Nanobody variants against a stress-response A/B barrel protein

The surface this nanobody covers is mostly helical, with charged side chains lying beside a small hydrophobic patch. It belongs to a stress-response A/B barrel domain-containing protein from Bacteroidales. All structures and outcomes here are computed predictions, and none has been tested experimentally.

Target sequence: MYRHIVLFKFRDDIDSLNREKAFLSFKEEIEALPAIIPTIKEIEVGKNKNESEVWDICLNSLFESLEDIKAYGLHPAHQEIAAKLKPLLTSRSCVDYKSWID

Starting nanobody sequence: EVQLVESGGGVVQPGGSLRLSCAASGFTFSRYLYYWYRQAAGIERELIAAITSRGSPLYVDSVKGRFTISRDNSENTMYLQMNSLRAEDTGLYYCARSRAGVKVRGGTTDFIDSWGQGTLVTVSS

The predicted pose of the binder on its target:
């Protein structure tokens, strides 16, 4: 199986209230996607608690294949969610790696 | 007691419209995600739409652009506006709910904590 891990950083001009609102909306919408995208085996959005790092949000997900990760990225439901968060971000980084989990 | 009651089903011609309602009682409506499932004869219930506690809609491809899910927290009611109905939309329509924070999984309903009784939609000429 494959893990799809994404890190997000808010723009500096986004205040703490709007960061919290955006985080909660993103988390709830993303974590509901398995209902309509059944290739998502696990998905969780979390707030970074490591204060020595610059990242604000982590998306952690599990798929059976790299093709399923690509289809997820292109899925209209995912793109609509991502489009709402994107204007609030200054940085994004992503890794996909083969997981030990069967 | 938790109750989910669907209404608005009926018989309609292809290309027609119906509006389904799901009235909820017994809990704080705003803290839940709500879903519409449909069941055609001889087939398992299939998810068709969901709405998050914050009001964000999700749709399967077969209904996207034709159906609109919405919620009114002041009336404790979820809606499904169905336009451009087709014969394949015929079935028993159920509303359902889940708590925020429960793990959602495709291909199963184990994350659903409550179901309505269903309302019948028949699309026939």
């Amino acid at each position: 199986m494959y893990r799809h891990i994404v890190l997000f950083k808010f723009r500096d001009d986004i205040d703490s209230l709007n960061r919290e609102k955006a985080f909660l909306s993103f988390k709830e919408e993303i974590e509901a996607l398995p209902a309509i995208i059944p290739t998502i085996k696990e998905i969780e959005v979390g707030k970074n608690k490591n204060e020595s790092e610059v990242w604000d949000i982590c998306l952690n997900s599990l798929f059976e294949s790299l093709e399923d990760i690509k289809a997820y990225g292109l899925h209209p439901a995912h793109q609509e969610i991502a489009a709402k968060l994107k204007p609030l971000l200054t940085s994004r980084s992503c890794v996909d790696y083969k997981s030990w989990i069967d | 007691e938790v109750q989910l009651v669907e209404s608005g089903g009926g018989v309609v011609q292809p290309g027609g419209s119906l509006r389904l309602s799901c009235a909820a009682s017994g809990f704080t409506f705003s803290r839940y995600l709500y879903y519409w499932y449909r069941q055609a004869a001889g087939i398992e219930r299939e998810l068709i739409a969901a709405i998050t506690s914050r009001g964000s809609p999700l749709y399967v491809d077969s209904v996207k652009g034709r159906f609109t899910i919405s919620r009114d927290n002041s009336e404790n009611t979820m809606y499904l506006q169905m336009n451009s109905l087709r014969a394949e939309d015929t079935g028993l329509y159920y509303c359902a709910r889940s708590r925020a924070g429960v793990k959602v999984r495709g291909g199963t309903t184990d994350f659903i904590d409550s179901w309505g009784q269903g309302t019948l939609v028949t699309v026939s000429s």

Residues are numbered sequentially along each chain, not by an antibody scheme. Each variant is made from, and compared with, the best design so far, called the parent.

What happens when binder Lys103, in the CDR3 loop, changes to Thr?

Result: The variant ranks far worse, and the starting design remains the parent. Lys103 only grazes target Glu42, yet with Thr the binder cannot be placed reliably. Losing a positive charge near an acidic residue may matter, but so faint a contact hardly explains the size of the drop.

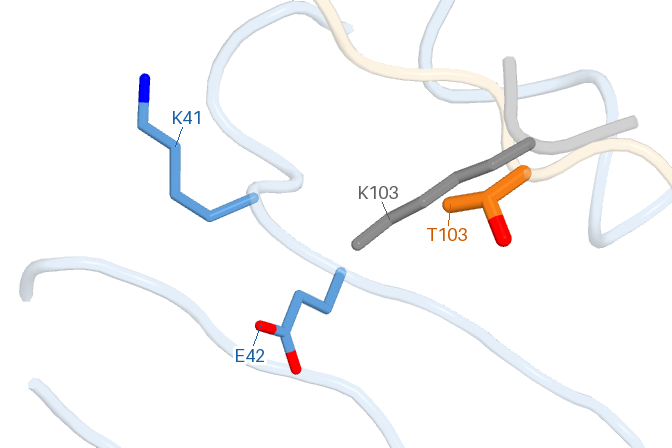
Binder Lys103 to Thr near target Lys41 and Glu42, with the old side chain gray, the new one orange and target residues blue. The close-ups each come from a single predicted structure, whose polar contacts are dashed; the text goes by what most predictions agree on, which may be fewer bonds.

How does the binder fare with Val104 to Trp and Arg105 to Phe, both in CDR3?

Result: It is predicted to bind much more weakly. In the parent, Val104 rests against target Ala32, Pro34 and Ala35, while Arg105 brushes Pro34. The variant has no dependable pose. Two aromatic rings may crowd a patch that suits compact valine, though their effects cannot be separated.

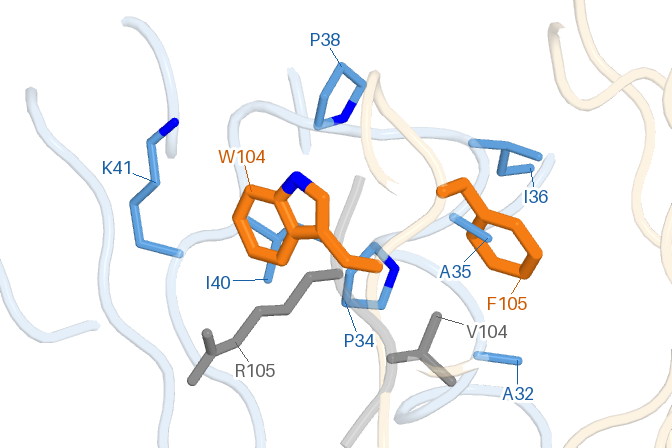
Binder Val104 to Trp and Arg105 to Phe, overlaid on the parent's pose near target Ala32, Pro34 and Ala35.

What does binder Arg105 to Pro do alone?

Result: This variant underperforms in silico. Arginine makes only light contact with target Pro34, but its replacement leaves the binding mode uncertain. Proline removes a charge and restricts the backbone, so it may disturb how CDR3 presents the neighboring residues.

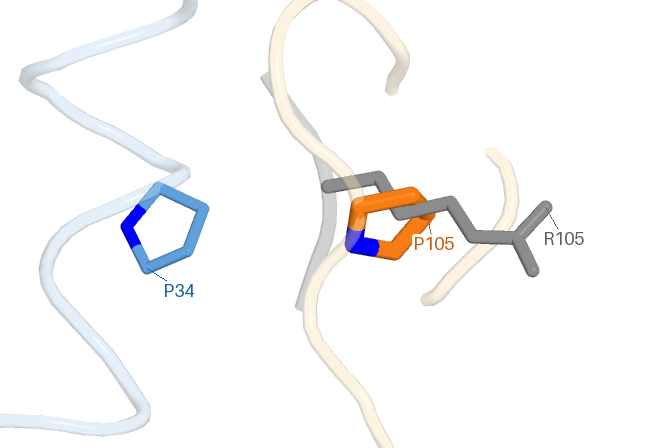
Binder Arg105 to Pro beside target Pro34.

What follows from binder Arg54 to Tyr in CDR2, together with Val104 to Ser?

Result: The pair is predicted to weaken binding greatly, and no reliable complex emerges. The parent's Arg54 lies against target Leu24 and Ser25 and makes a backbone hydrogen bond to Glu28. Polar serine is plausibly a poor replacement for valine on the target's alanine and proline patch, but this variant does not isolate either substitution.

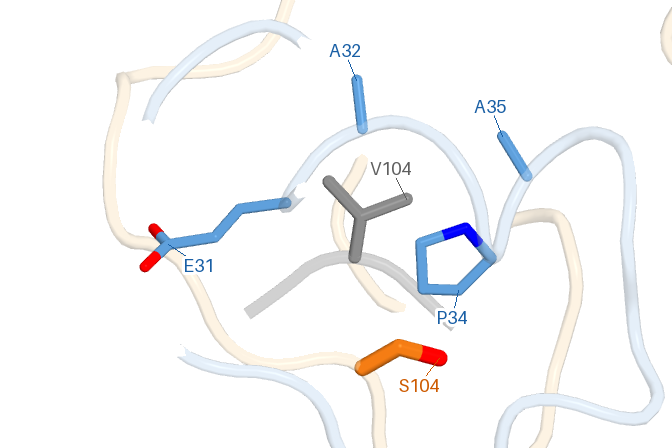
Binder Val104 to Ser, overlaid on the parent's pose beside target Glu31, Ala32, Pro34 and Ala35.

How does binder Val104 to Tyr compare with the parent?

Result: It is far inferior by the score. Valine's fit against target Ala32, Pro34 and Ala35 gives way to an uncertain pose. This time position 104 alone is responsible, and a need for a compact hydrophobic side chain would fit the Tyr, Trp and Ser variants alike.

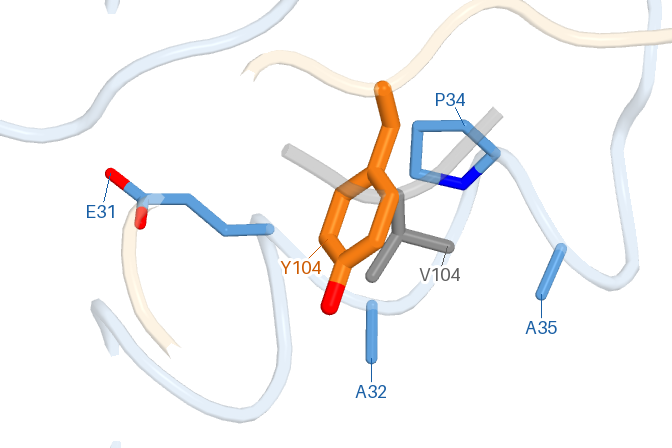
Binder Val104 to Tyr against target Glu31, Ala32, Pro34 and Ala35.

What if binder Val104 to Tyr comes with Gly106 to Tyr?

Result: The variant ranks far worse than the parent and cannot be docked with confidence. Gly106, also in CDR3, forms a hydrogen bond from its backbone to that of target Pro34. A ring here may hinder that close approach, although Tyr104 already produces a large drop by itself.

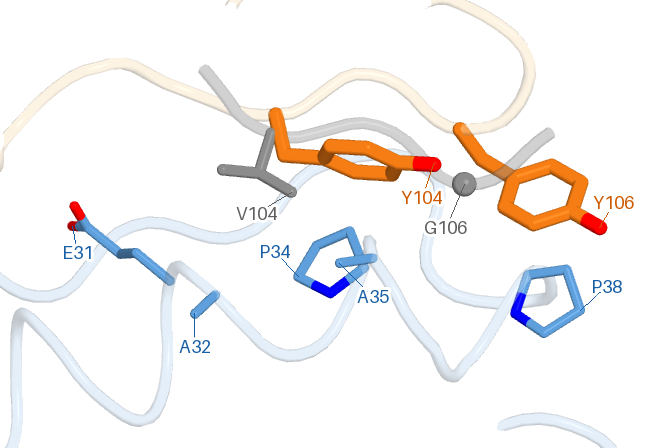
Binder Val104 to Tyr and Gly106 to Tyr near target Ala32, Pro34, Ala35 and Pro38.

In the binder's CDR2, what is the effect of Ser53 to Thr with Ser56 to Ala?

Result: The variant is predicted to bind more tightly and becomes the parent. Thr53 keeps serine's backbone and side-chain hydrogen bonds to target Glu28 and adds packing against it, presumably through its extra methyl group. Ala56 gives up a hydrogen bond to target Glu29 but still lies against that residue, so the bond appears dispensable.

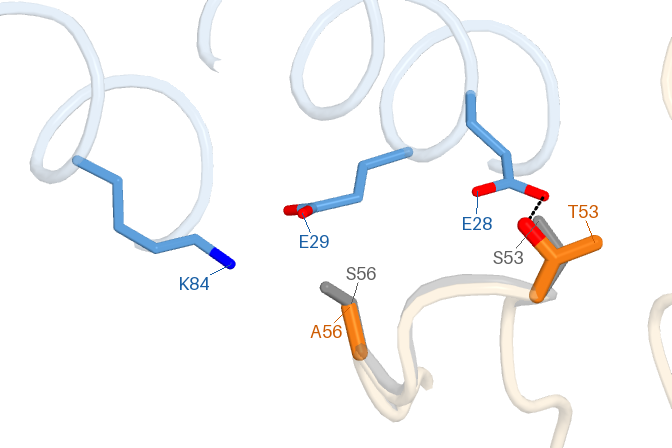
Binder Ser53 to Thr and Ser56 to Ala with target Glu28, Glu29 and Lys84.

What happens on returning binder Thr53 to Ser while keeping Ala56?

Result: The reversal ranks worse, so Thr53 stays. The hydrogen bonds to target Glu28 survive, but the packing disappears. This isolates the value of threonine's methyl group and illustrates that even a charged glutamate offers a nonpolar stem to lean on.

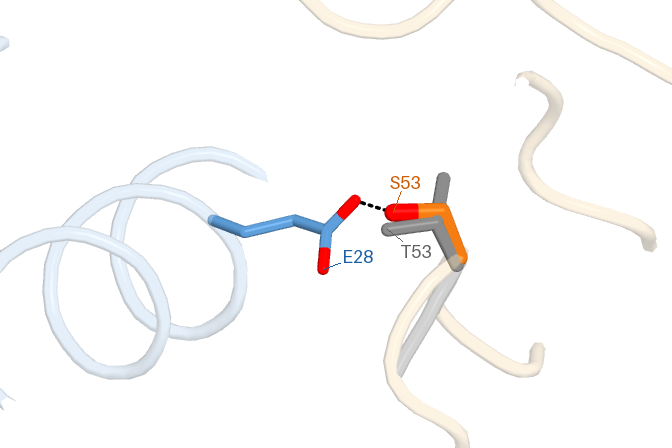
Binder Thr53 to Ser beside target Glu28.

How do binder Leu33 to Arg, in CDR1, and Arg54 to Trp perform together?

Result: They underperform by a wide margin in silico. In the parent, binder Leu33 contacts target Glu28, and Arg54 contacts target Leu24 and Ser25. An arginine near Glu28 could in principle form a salt bridge, but there is no trustworthy pose to support one. Either bulky newcomer might fit poorly.

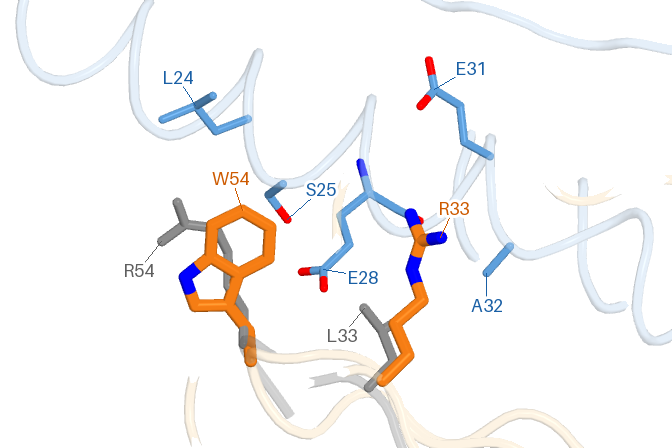
Binder Leu33 to Arg and Arg54 to Trp near target Leu24, Ser25, Glu28 and Glu31.

What comes of binder Ser98 to His, near the beginning of CDR3?

Result: The variant is superior by the score, and His98 joins Thr53 and Ala56 in the parent. Neither serine nor histidine touches the target consistently, so the contacts do not explain the gain. An effect on the loop's shape is one possibility.

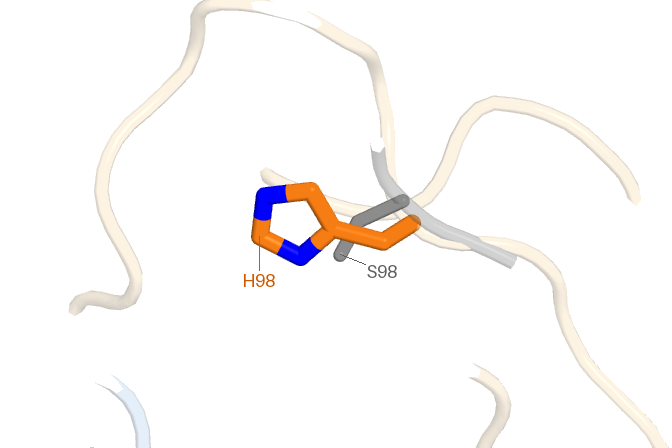
Binder Ser98 to His, with no target residue close enough to be drawn.

Where does binder Thr53 to Ser with Ala56 to Gly rank?

Result: It ranks about the same, and the parent is kept. Ser53 again holds the hydrogen bonds to target Glu28 without the packing, and Gly56 only skims target Glu29 and Lys84. Since Ser53 alone ranks worse in the earlier parent, glycine's flexibility or the presence of His98 may offset the loss. The contacts reveal no such compensation.

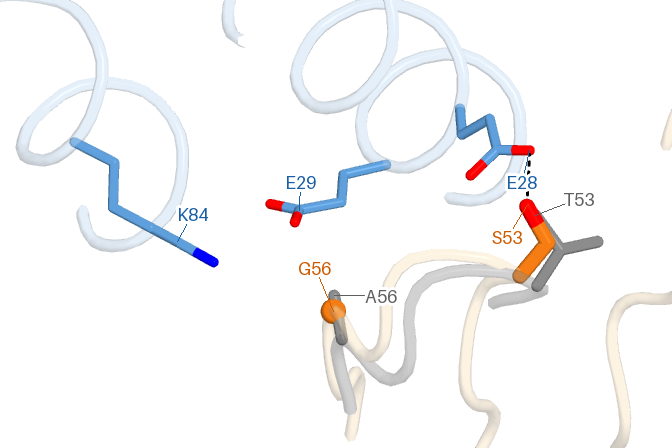
Binder Thr53 to Ser and Ala56 to Gly with target Glu28, Glu29 and Lys84.

What follows from binder Arg54 to Tyr together with Ala56 to Tyr?

Result: The pair is predicted to strengthen binding greatly, and both tyrosines pass into the parent. Where Arg54 lies against target Leu24 and Ser25, Tyr54 covers Ser25, Glu28 and Glu29, with hydrogen bonds to Glu29 and the backbone of Ser25. Tyr56 retains alanine's contact with target Glu29, extends to Ile81 and Lys84, and forms a hydrogen bond to Glu80.

Tyrosine probably suits this helical surface because its ring supplies broad packing while its hydroxyl can meet polar groups. The credit belongs to the pair. The outcome also points to Ser104 as the likelier problem in the earlier variant carrying Tyr54, although that parent is different.

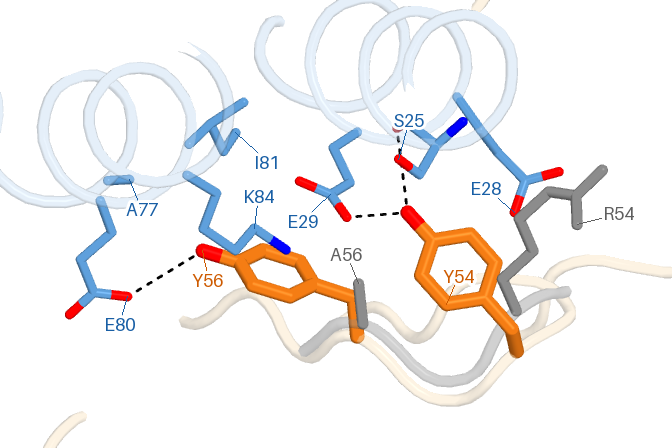
Binder Arg54 to Tyr and Ala56 to Tyr among target Ser25, Glu28, Glu29, Glu80, Ile81 and Lys84.

What is the effect of binder Leu58 to Ile in CDR2, with Gly106 to Gln?

Result: Much weaker binding is predicted. Leu58 touches target Ala32, Leu33 and Ile36, whereas Ile58 misses the target's Leu33. Gln106 rests on target Pro38 but lacks glycine's backbone hydrogen bond with Pro34. The binder's own Leu33 also loses its packing against target Glu28. Altered branching at 58, a less adaptable backbone at 106, or both may shift how the binder sits.

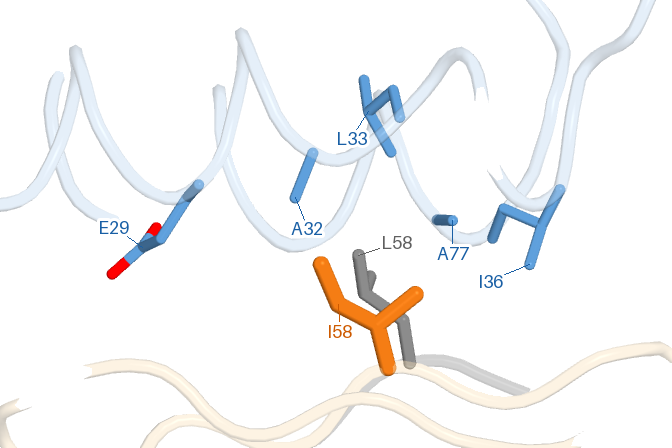
Binder Leu58 to Ile beside target Ala32, Leu33 and Ile36.

How does the binder fare with Tyr59 to Leu in CDR2 and Arg105 to Glu?

Result: It ranks far worse, with no well-defined placement on the target. In the parent, Tyr59 only brushes target Ile36, as Arg105 does Pro34, so direct contacts explain little. Reversing a charge near a glutamate-rich surface may be unfavorable, or Tyr59 may help support its loop.

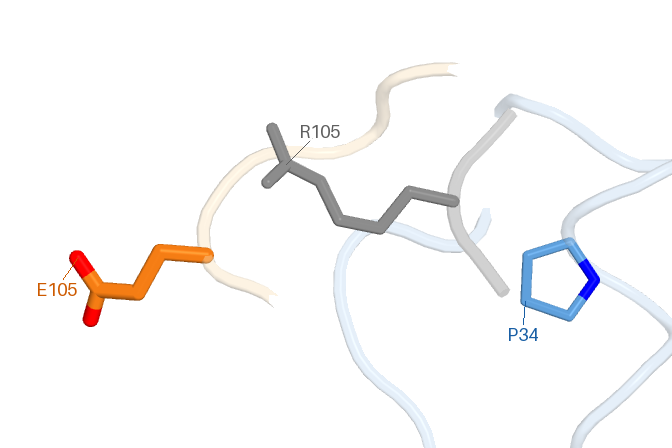
Binder Arg105 to Glu, overlaid on the parent's pose near target Pro34.

What if binder Leu33 to Ile is combined with Tyr54 to Arg?

Result: The combination is inferior by the score. Ile33 scarcely reaches target Glu28, against which leucine sits. Arg54 contacts target Leu24 and makes a backbone hydrogen bond to Glu28, but tyrosine's packing and hydrogen bonds at Ser25 and Glu29 are gone. Fit may count for more than opposite charge here, though position 33 could share the blame.

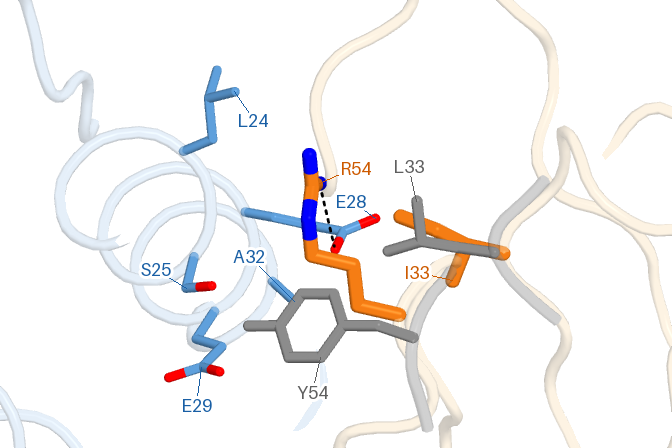
Binder Leu33 to Ile and Tyr54 to Arg near target Leu24, Ser25, Glu28 and Glu29.

What comes of binder Tyr34 to Met in CDR1, with Tyr56 to Gly?

Result: This variant is predicted to bind more weakly. Position 34 has no lasting target contact in either form. Gly56 loses tyrosine's reach to target Glu80, Ile81 and Lys84 and only grazes Glu29. Elsewhere, binder Leu33 loses its packing against target Glu28, binder Leu58 parts from target Leu33, and binder Lys103 loses a salt bridge to target Glu44. The missing Tyr56 ring is the more direct explanation, but an indirect effect of Met34 cannot be excluded.

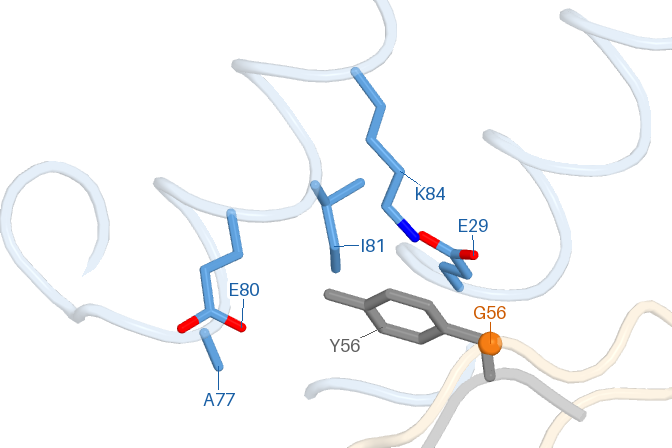
Binder Tyr56 to Gly with target Glu29, Ala77, Glu80, Ile81 and Lys84.

What does binder Leu33 to Asn do alone?

Result: It underperforms in silico, and the parent stands. Polar asparagine makes only marginal contact with target Glu28. Binder Tyr54, though unchanged, also loses its packing against target Ser25 and its hydrogen bonds to Ser25 and Glu29. Leucine therefore seems both to touch the target and to help position CDR2.

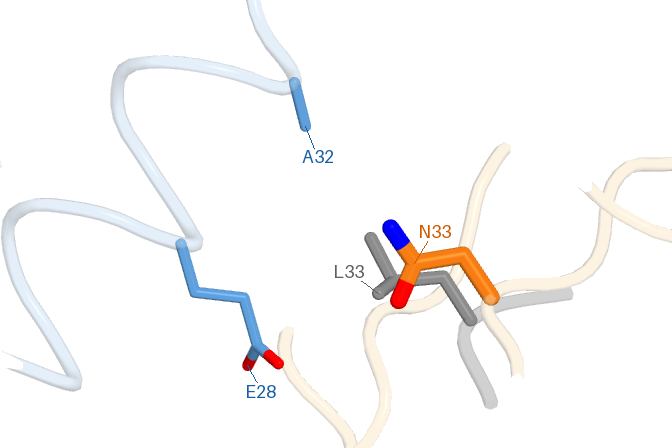
Binder Leu33 to Asn near target Glu28 and Ala32.

The best design overall carries Ser53 to Thr, Arg54 to Tyr, Ser56 to Tyr and Ser98 to His. It ranks far better than the start, and its interface is predicted with confidence.

Final nanobody sequence: EVQLVESGGGVVQPGGSLRLSCAASGFTFSRYLYYWYRQAAGIERELIAAITTYGYPLYVDSVKGRFTISRDNSENTMYLQMNSLRAEDTGLYYCARHRAGVKVRGGTTDFIDSWGQGTLVTVSS

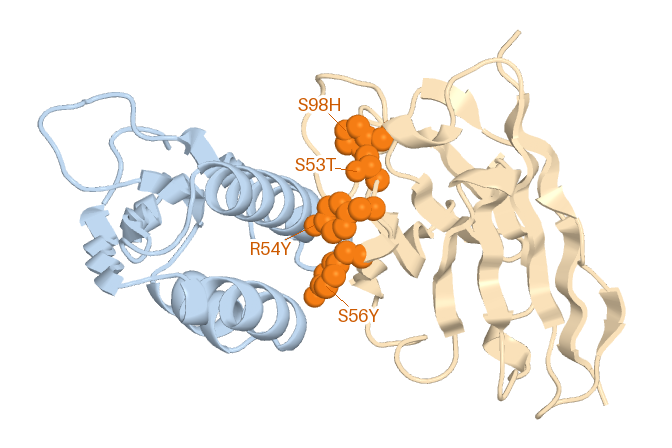
The whole final complex, with the target pale blue, the binder pale orange and side chains that differ from the start as orange spheres.

Against this target, the predictions favor a CDR2 that combines packing with hydrogen bonding. Binder Thr52 and Thr53 sit against target Glu28, while tyrosines at 54 and 56 share target Glu29 and extend toward Ser25 on one side and Glu80, Ile81 and Lys84 on the other. Leucine is favored at binder position 33, as is histidine at 98, the latter without an evident contact.

The target's hydrophobic stretch from Ala32 to Ile36 is best met, in these models, by aliphatic side chains: binder Leu58, framework Leu47 and Val60, and a compact Val104. Nearby, binder Gly106 bonds to the backbone of target Pro34, and Lys103 pairs with target Glu44. Single substitutions argue against Asn at binder position 33, Thr at 103, Tyr at 104, Pro at 105 and, at least beside Ala56, Ser at 53. With less certainty, since the evidence comes from pairs, the predictions also discourage removing either introduced tyrosine, placing Trp or Ser at 104, making 105 acidic or adding a large side chain at 106.